# Reshaping a minibinder for holo-[acyl-carrier-protein] synthase

The surface this binder covered was mostly beta sheet. It offered a strand edge with free backbone hydrogen-bonding groups, a face rich in valine, isoleucine and leucine with a few polar side chains among them, and charged residues around the rim. It belongs to a bacterial holo-[acyl-carrier-protein] synthase, the enzyme that attaches the phosphopantetheine arm to acyl carrier protein.

Target sequence: MIKGVGIDLVKIERIKKAINNNGKFLERVFTKKEIIRGEKKKNRYQFYGALFATKEAVMKALGTGWRKGVRWRDIQIIHNNDGKPEVRLVGKTKEIAKKLGINEVLVSMSHTKEYAVAQAIAIKHGLARINNG

Starting 70-residue binder: DDDIKVYANQNIDYDDDETEEEKKKKKAEVFKAGSKVIYDAVSKYLSKGDANFDEAEEVYTKSMDILKSN

Predicted starting complex, target first:
């Protein structure tokens, strides 16, 4: 059962300005692992723009909005053995997902020269899928 | 079921000095990237053993309608 869907479009220049004009933005929004990966990219701002759009899309899919105690770093983008992005939820955001019965969030991301775009699909699997959790 | 909620923020910013052709090109590039993202996400869902094809079609259709409206 699909419980919610989020789509986000963000201008990459706005992410570039936020990173460059606020010395705490990068570490407040992204995990250390995400930053290590991003700093290896030729187009680091496209990478960070895509992750930012993905985190926004995830929050939209959960239907909760940003609220006290919910952190950007709660939504963690991890690459599996195939190099495909997967989402791990921690903290308050994980608690919200559990209350909604959401046990998987699928993500997709891309960019143009100027924009990053992402979609997130929040899924409630049946009880028979306990081993996926 | 039409209860699937799709929430989106997809405002494209245009500079004051952009020509109509430049604006049209930017919109087309965003549409192409967005279409790929929507297709890829729905395809991941369809690969799940308990995927519902009607839900997948609803999400795809609603997402594409939103993308076209920007």
């Amino acid at each position: 059962m699909i419980k919610g869907v989020g789509i986000d479009l963000v201008k990459i220049e706005r992410i570039k300005k936020a990173i460059n004009n606020n010395g705490k933005f990068l570490e407040r929004v992204f995990t250390k692992k995400e930053i290590i990966r991003g700093e290896k990219k030729k187009n680091r701002y496209q990478f960070y723009g895509a992750l930012f759009a993905t985190k926004e899309a995830v929050m939209k899919a959960l239907g909760t909005g940003w609220r006290k105690g919910v952190r950007w770093r709660d939504i963690q983008i991890i690459h599996n053995n195939d190099g495909k992005p997967e989402v791990r939820l921690v903290g308050k955001t994980k608690e919200i997902a559990k209350k909604l019965g959401i046990n998987e969030v699928l993500v997709s991301m891309s960019h143009t020269k100027e924009y990053a775009v992402a979609q997130a699909i929040a899924i409630k699997h049946g009880l028979a899928r306990i081993n996926n959790g | 079921d039409d209860d699937i909620k799709v929430y989106a923020n997809q405002n494209i910013d245009y500079d004051d000095d952009e020509t109509e052709e430049e604006k049209k090109k930017k919109k087309a590039e965003v549409f192409k990237a967005g279409s790929k993202v929507i297709y890829d996400a729905v395809s991941k869902y369809l690969s799940k053993g308990d995927a519902n094809f009607d839900e997948a079609e609803e999400v795809y259709t609603k997402s594409m309608d939103i993308l076209k409206s920007n």

The starting binder paired a short strand with target Val5, Ile7 and Leu9. Its first helix lay across the sheet, and its second reached the target's N-terminus. All structures and outcomes here were computed rather than measured, with each effect coming from a comparison of predicted interfaces. In each round, a script applied a set of swaps to the running best.

## Round 1: K5M + Y45D + E55K

K5M + Y45D + E55K ranked far lower than the starting design. Binder Tyr45 had rested against target Ile2 and Ile123, while binder Glu55 had hydrogen-bonded to the target's Ile2 backbone. A charged aspartate would plausibly suit those isoleucines poorly, but the variant could not be placed reliably, leaving its contacts unknown.

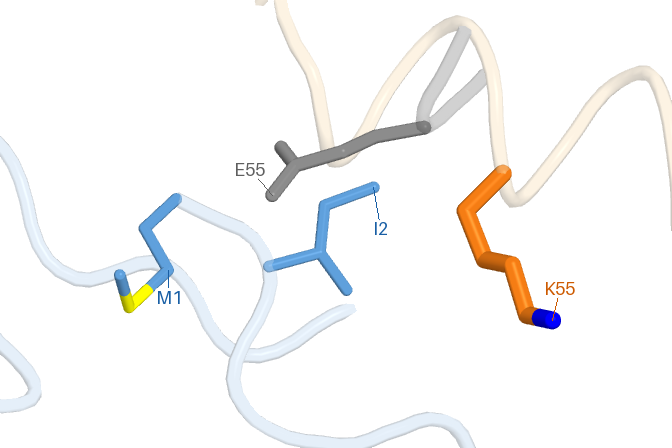
E55K laid onto the earlier pose near target Met1 and Ile2, with the old side chain gray, the new one orange and target residues blue. Here and below, any dashes link polar atoms that lie close in one sampled model; some don't hold up in repeat predictions, and the text doesn't count them.

## Round 2: Y7F + D13E

Y7F + D13E left the ranking about level and was not kept. Without the hydroxyl, binder Phe7 still paired with the target strand and touched target Lys60. The longer Glu13, in a binder loop, gained a salt bridge to target Lys11, with no evident net benefit.

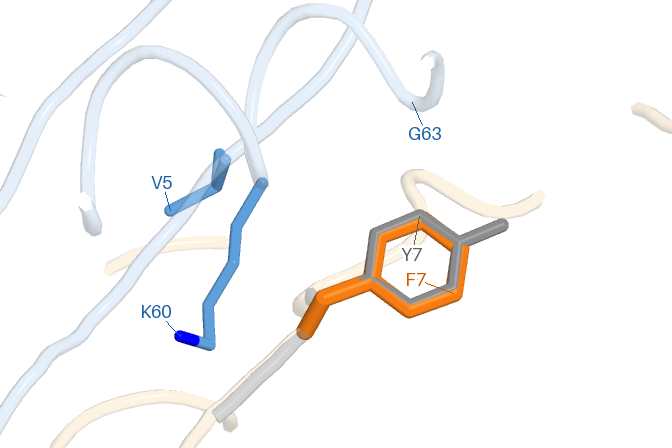
Y7F beside target Val5, Lys60 and Gly63.

## Round 3: Y7V + D13E + K44Q

Y7V + D13E + K44Q was predicted to strengthen binding and became the running best. Binder Glu13 again reached target Lys11, binder Val7 preserved the strand pairing, and binder Gln44 retained a hydrogen bond to the target's Val107 backbone. Valine's preference for strands may have helped, though no swap was isolated.

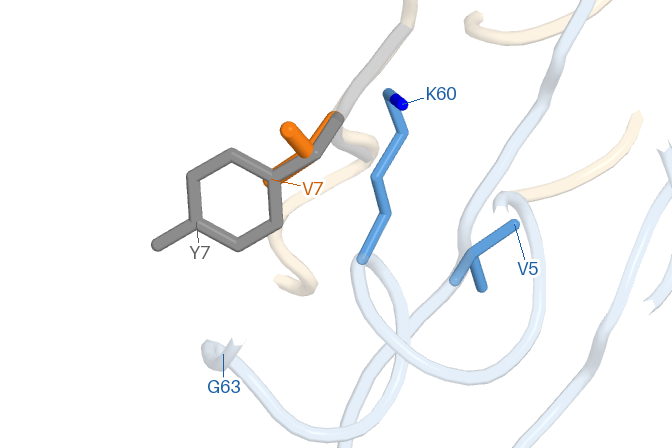
Y7V with target Val5, Lys60 and Gly63.

## Round 4: V6W + N11L

V6W + N11L came out behind in the prediction. Binder Val6 had nestled against target Val5 and Ile7. In a shifted pose, its replacement met target Phe25 and its neighbors, binder Leu11 also reached that phenylalanine, and backbone bonds to target Val5 disappeared. Tryptophan may have been too bulky for the original site.

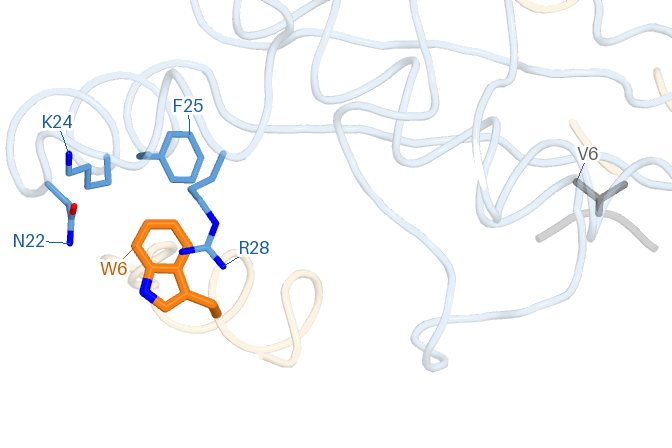
V6W near target Asn22, Lys24, Phe25 and Arg28, with the old binder laid onto the new pose.

## Round 5: G34I + E55F + S63W

G34I + E55F + S63W was predicted to destabilize the complex severely. On the binder's second helix, Trp63 reached target Ile7, but Phe55 lacked glutamate's hydrogen bond to target Ile2. Binder Ile4 and Val6 also lost their hydrophobic contacts, suggesting that the added bulk disturbed the strand's seating.

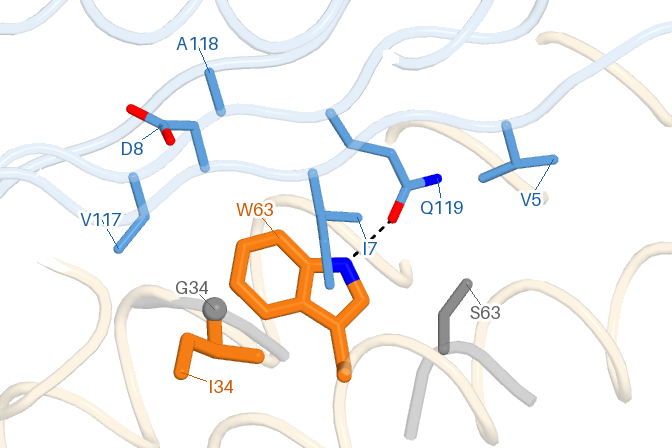
S63W and G34I among target Val5, Ile7, Val117 and Gln119.

## Round 6: K26F + G34L

With K26F + G34L, the design ranked lower. On the binder's first helix, Phe26 stayed against target Tyr115 but could not reproduce lysine's salt bridge to target Glu114. Binder Leu34 settled against target Ile7 and Val117, while hydrogen bonds to target Leu9 and Ser108 vanished elsewhere. The extra packing apparently failed to cover these polar losses.

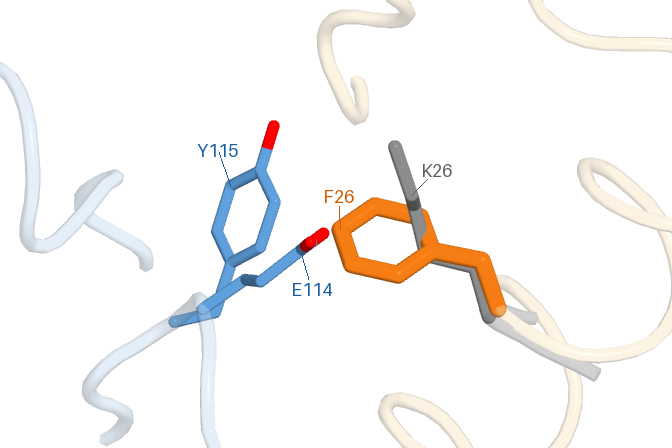
K26F next to target Glu114 and Tyr115.

## Round 7: A8I + K26E

A8I + K26E was predicted to weaken binding sharply. Binder Glu26 put a negative charge beside target Glu114, probably turning attraction into repulsion. On the binder strand, Ile8 leaned on target Ile7, but neighboring Asn9 lost its backbone bonds to target Ile7 and Leu9.

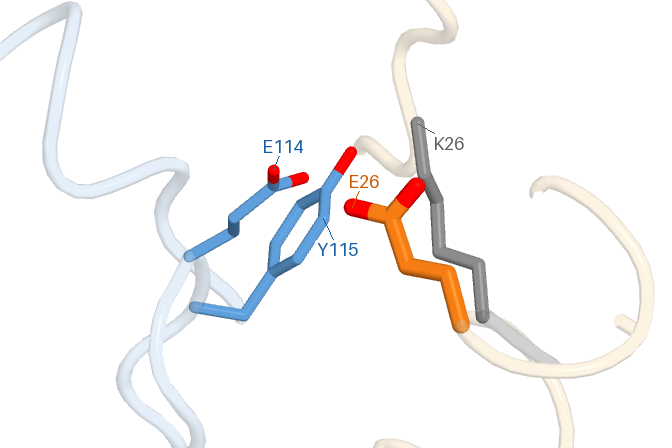
K26E next to target Glu114 and Tyr115.

## Round 8: N11T + V37L + E55S

N11T + V37L + E55S fell far behind in the prediction, and no dependable binding arrangement emerged. Binder Val37 had sat at the center of the sheet, among target residues including Ser108, Val117 and Gln119, where leucine may not fit. Shortening binder Glu55 could also have cost its hold on target Ile2.

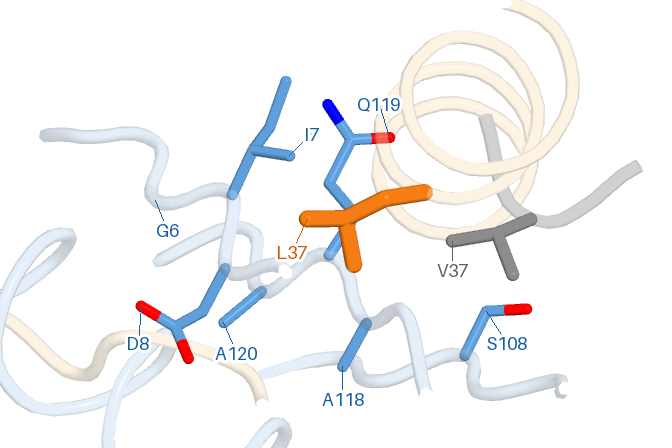
V37L laid onto the earlier pose near target Ile7, Ser108, Ala118 and Gln119.

## Round 9: I4Y + A33M + E55Y

I4Y + A33M + E55Y was predicted to diminish binding. Binder Tyr4 touched more of the target's first strand, and binder Met33 spread over the region around target His111. However, binder Glu29 lost contact with target Thr112, and binder Tyr55 only grazed target Ile2, without the old hydrogen bond. Those losses may have outweighed the gains.

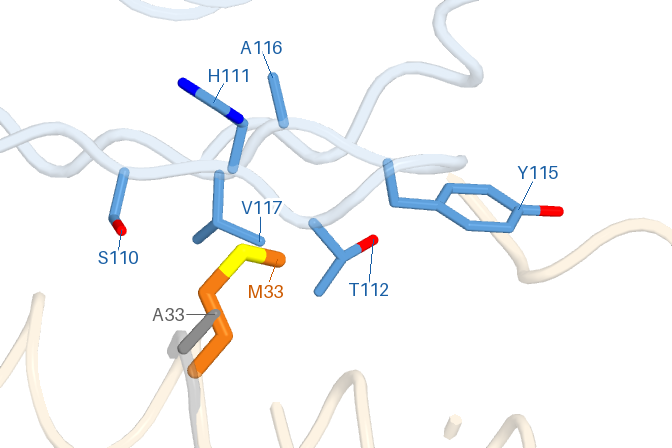
A33M with target Ser110, His111, Thr112, Tyr115 and Val117.

## Round 10: Q10M + V59T

Q10M + V59T ranked higher and was carried forward as the running best. Binder Gln10 had touched target Leu9, whereas methionine also reached target Ile7 and Val117. A flexible nonpolar chain plausibly suited that greasy patch. Binder Thr59 stayed against target Val5 but let go of target Ile2.

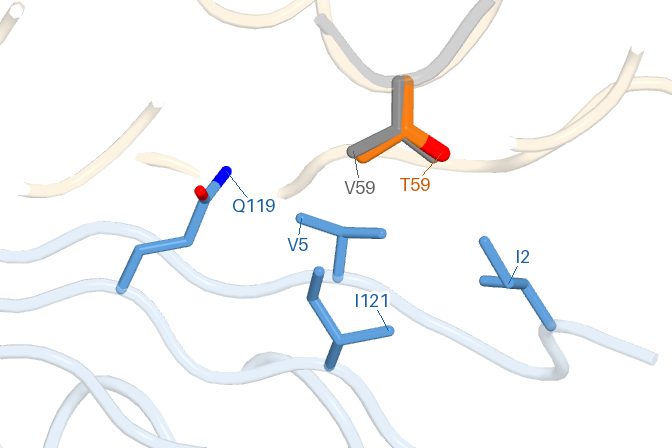
V59T near target Ile2, Val5, Gln119 and Ile121.

## Round 11: V6I + A41I

V6I + A41I made little difference to predicted binding, so the running best stood. Binder Ile6 met the same partners as valine. On the first helix, binder Ile41 extended beyond target Gln119 and Ile121 to the adjacent strand around target Val107, yet the wider footprint brought no clear gain.

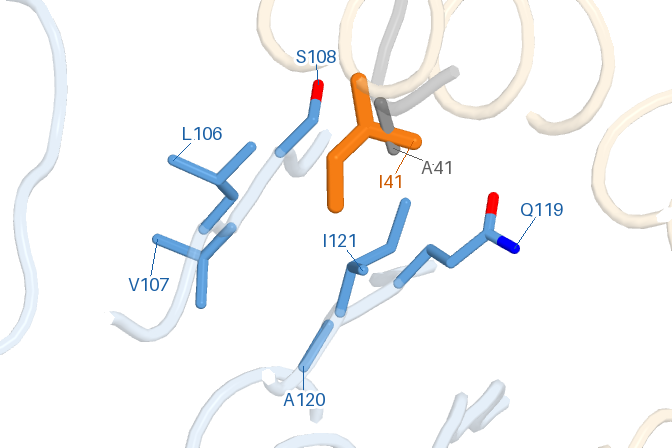
A41I with target Leu106, Val107, Gln119 and Ile121.

## Round 12: A41I + K48L

A41I + K48L ranked about the same as the running best and was set aside. Binder Ile41 repeated its broader packing, while binder Leu48 gave up a salt bridge to target Glu104 and only brushed the nearby surface. Either both effects were small or they offset each other.

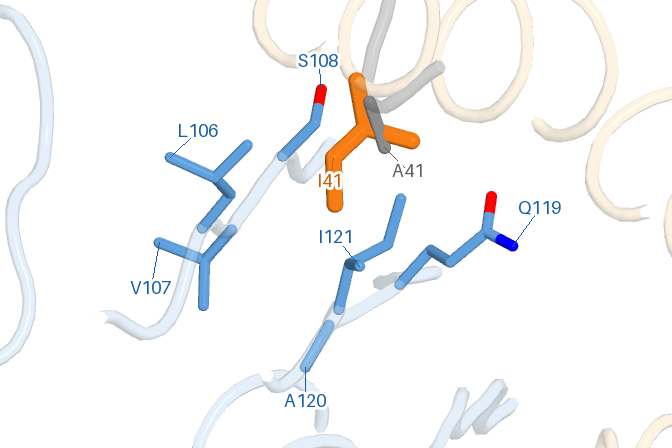
A41I amid target Leu106, Ser108, Ala120 and Ile121.

## Round 13: K5E + D40N + K48L

After K5E + D40N + K48L, predicted binding was essentially unchanged, and nothing was kept. Binder position 5 held target Val5 through its backbone, which probably explains why it tolerated charge reversal. Binder Asn40 hardly met target Ser108, and binder Leu48 rested on target His125 without the former salt bridge.

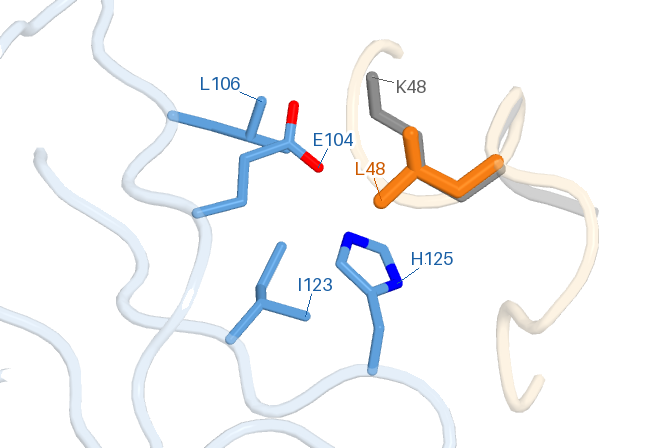
K48L near target Glu104, Leu106, Ile123 and His125.

## Round 14: A33P + I38T + Q44R

A33P + I38T + Q44R ranked much lower, with no trustworthy placement on the target. All three swaps lay in the binder's first helix, where Ala33 and Ile38 had made only glancing target contacts. Proline may have disrupted that helix, since it cannot donate a backbone hydrogen bond, although the other swaps could have contributed.

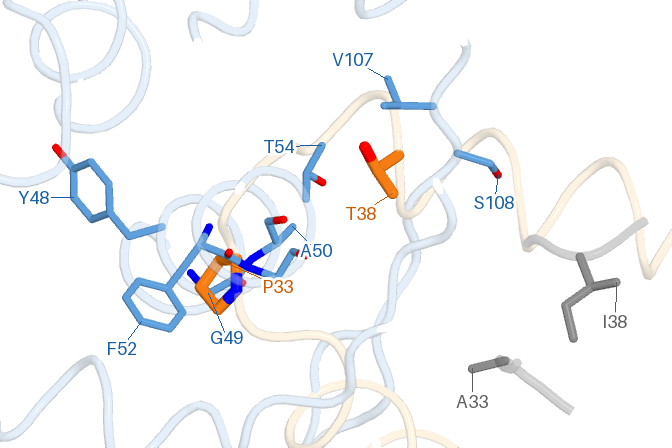
I38T and A33P laid onto the earlier pose, with target Tyr48, Phe52, Val107 and Ser108.

## Round 15: V6I + K48L

V6I + K48L came out even in the prediction and was not adopted. Binder Ile6 still lay against target Val5 and Ile7, and binder Leu48 against target His125. The salt bridge to target Glu104 again looked dispensable, perhaps because water competes well for charges at the rim.

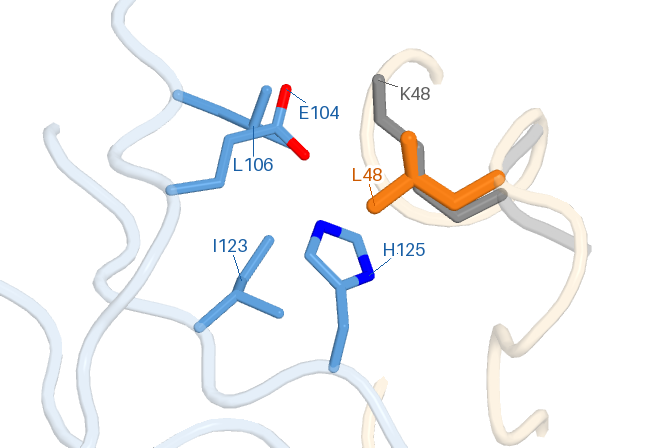
K48L alongside target Glu104, Leu106, Ile123 and His125.

## Round 16: N11E + K68R

With N11E + K68R, the ranking hardly moved and the running best remained. Binder position 11 only skimmed target Leu9 and Tyr115 before and after, while binder position 68 had no consistent target partner.

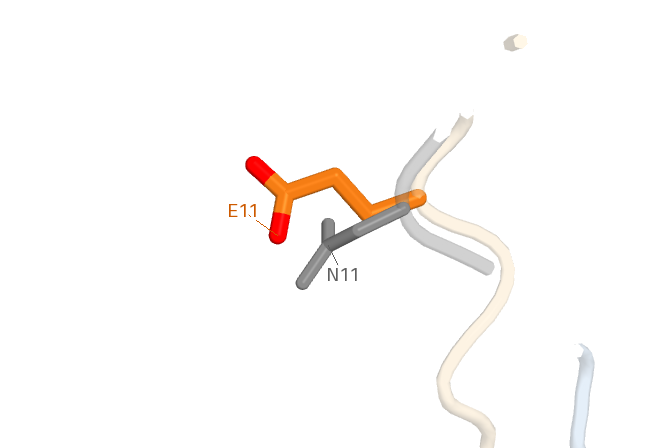
N11E, with no target residue close enough to draw.

## Round 17: A41I + T59V + T61N

A41I + T59V + T61N roughly tied with the running best and did not replace it. Binder Val59 regained target Ile2, binder Ile41 packed broadly again, and binder Asn61 made no lasting target contact. Undoing V59T at no apparent cost points toward Q10M as the useful swap in round 10, though the accompanying swaps leave this uncertain.

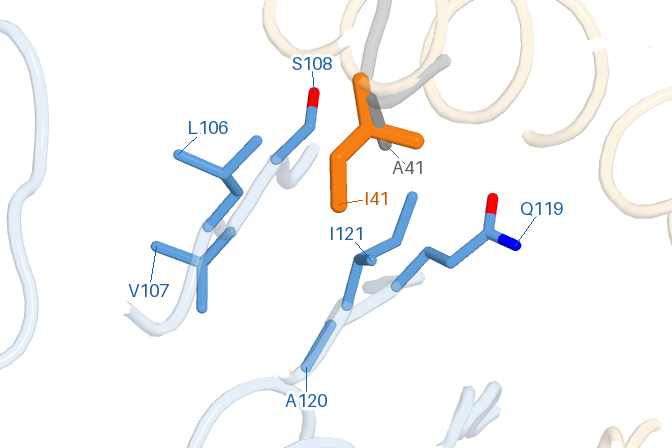
A41I beside target Val107, Ser108, Gln119 and Ile121.

## Round 18: V6I + D40N

V6I + D40N was predicted neither to boost nor to diminish binding appreciably, and was left out. Binder Ile6 kept valine's contacts. This time binder Asn40 hydrogen-bonded to target Ser108, but the added bond brought no clear advantage.

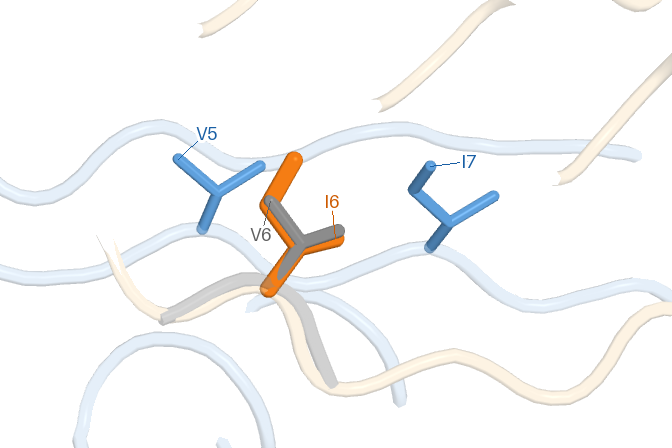
V6I against target Val5 and Ile7.

## The overall best: Y7V + Q10M + D13E + K44Q + V59T

The design from round 10, which included the swaps from round 3, was the overall best. It ranked higher than the start and had a confidently predicted interface.

Final sequence: DDDIKVVANMNIEYDDDETEEEKKKKKAEVFKAGSKVIYDAVSQYLSKGDANFDEAEETYTKSMDILKSN

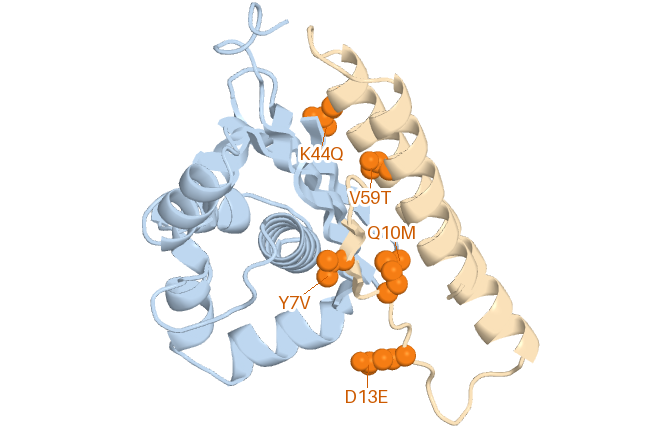
The whole final complex, with the target pale blue, the binder pale orange and side chains that differ from the start as orange spheres.

## What this target wants

The predictions favored a binder strand whose positions 5, 7 and 9 paired with the target's backbone, with valine or isoleucine at binder position 6. The best design combined this with binder Val7, a Met10 reaching the target's hydrophobic face, and a Glu13 paired with target Lys11.

On the binder's helices, they favored compact Val37 at the center, a hydrogen-bonding side chain at position 44, aromatic Tyr45 against target isoleucines, positive Lys26 opposite target Glu114, and Glu55 bonded to the target's Ile2 backbone. Every variant replacing binder Lys26 or Glu55 ranked lower, although neither was changed alone. Binder positions 5, 40, 41, 48 and 59 were more forgiving.

The patterns to avoid, all inferred from combined swaps, were tryptophan at binder position 6, larger side chains at 33, 34 or 37, proline within the first helix, and an acid at 26. Extra contacts often brought no predicted gain, and every variant seen to lose backbone pairing with the target came out behind.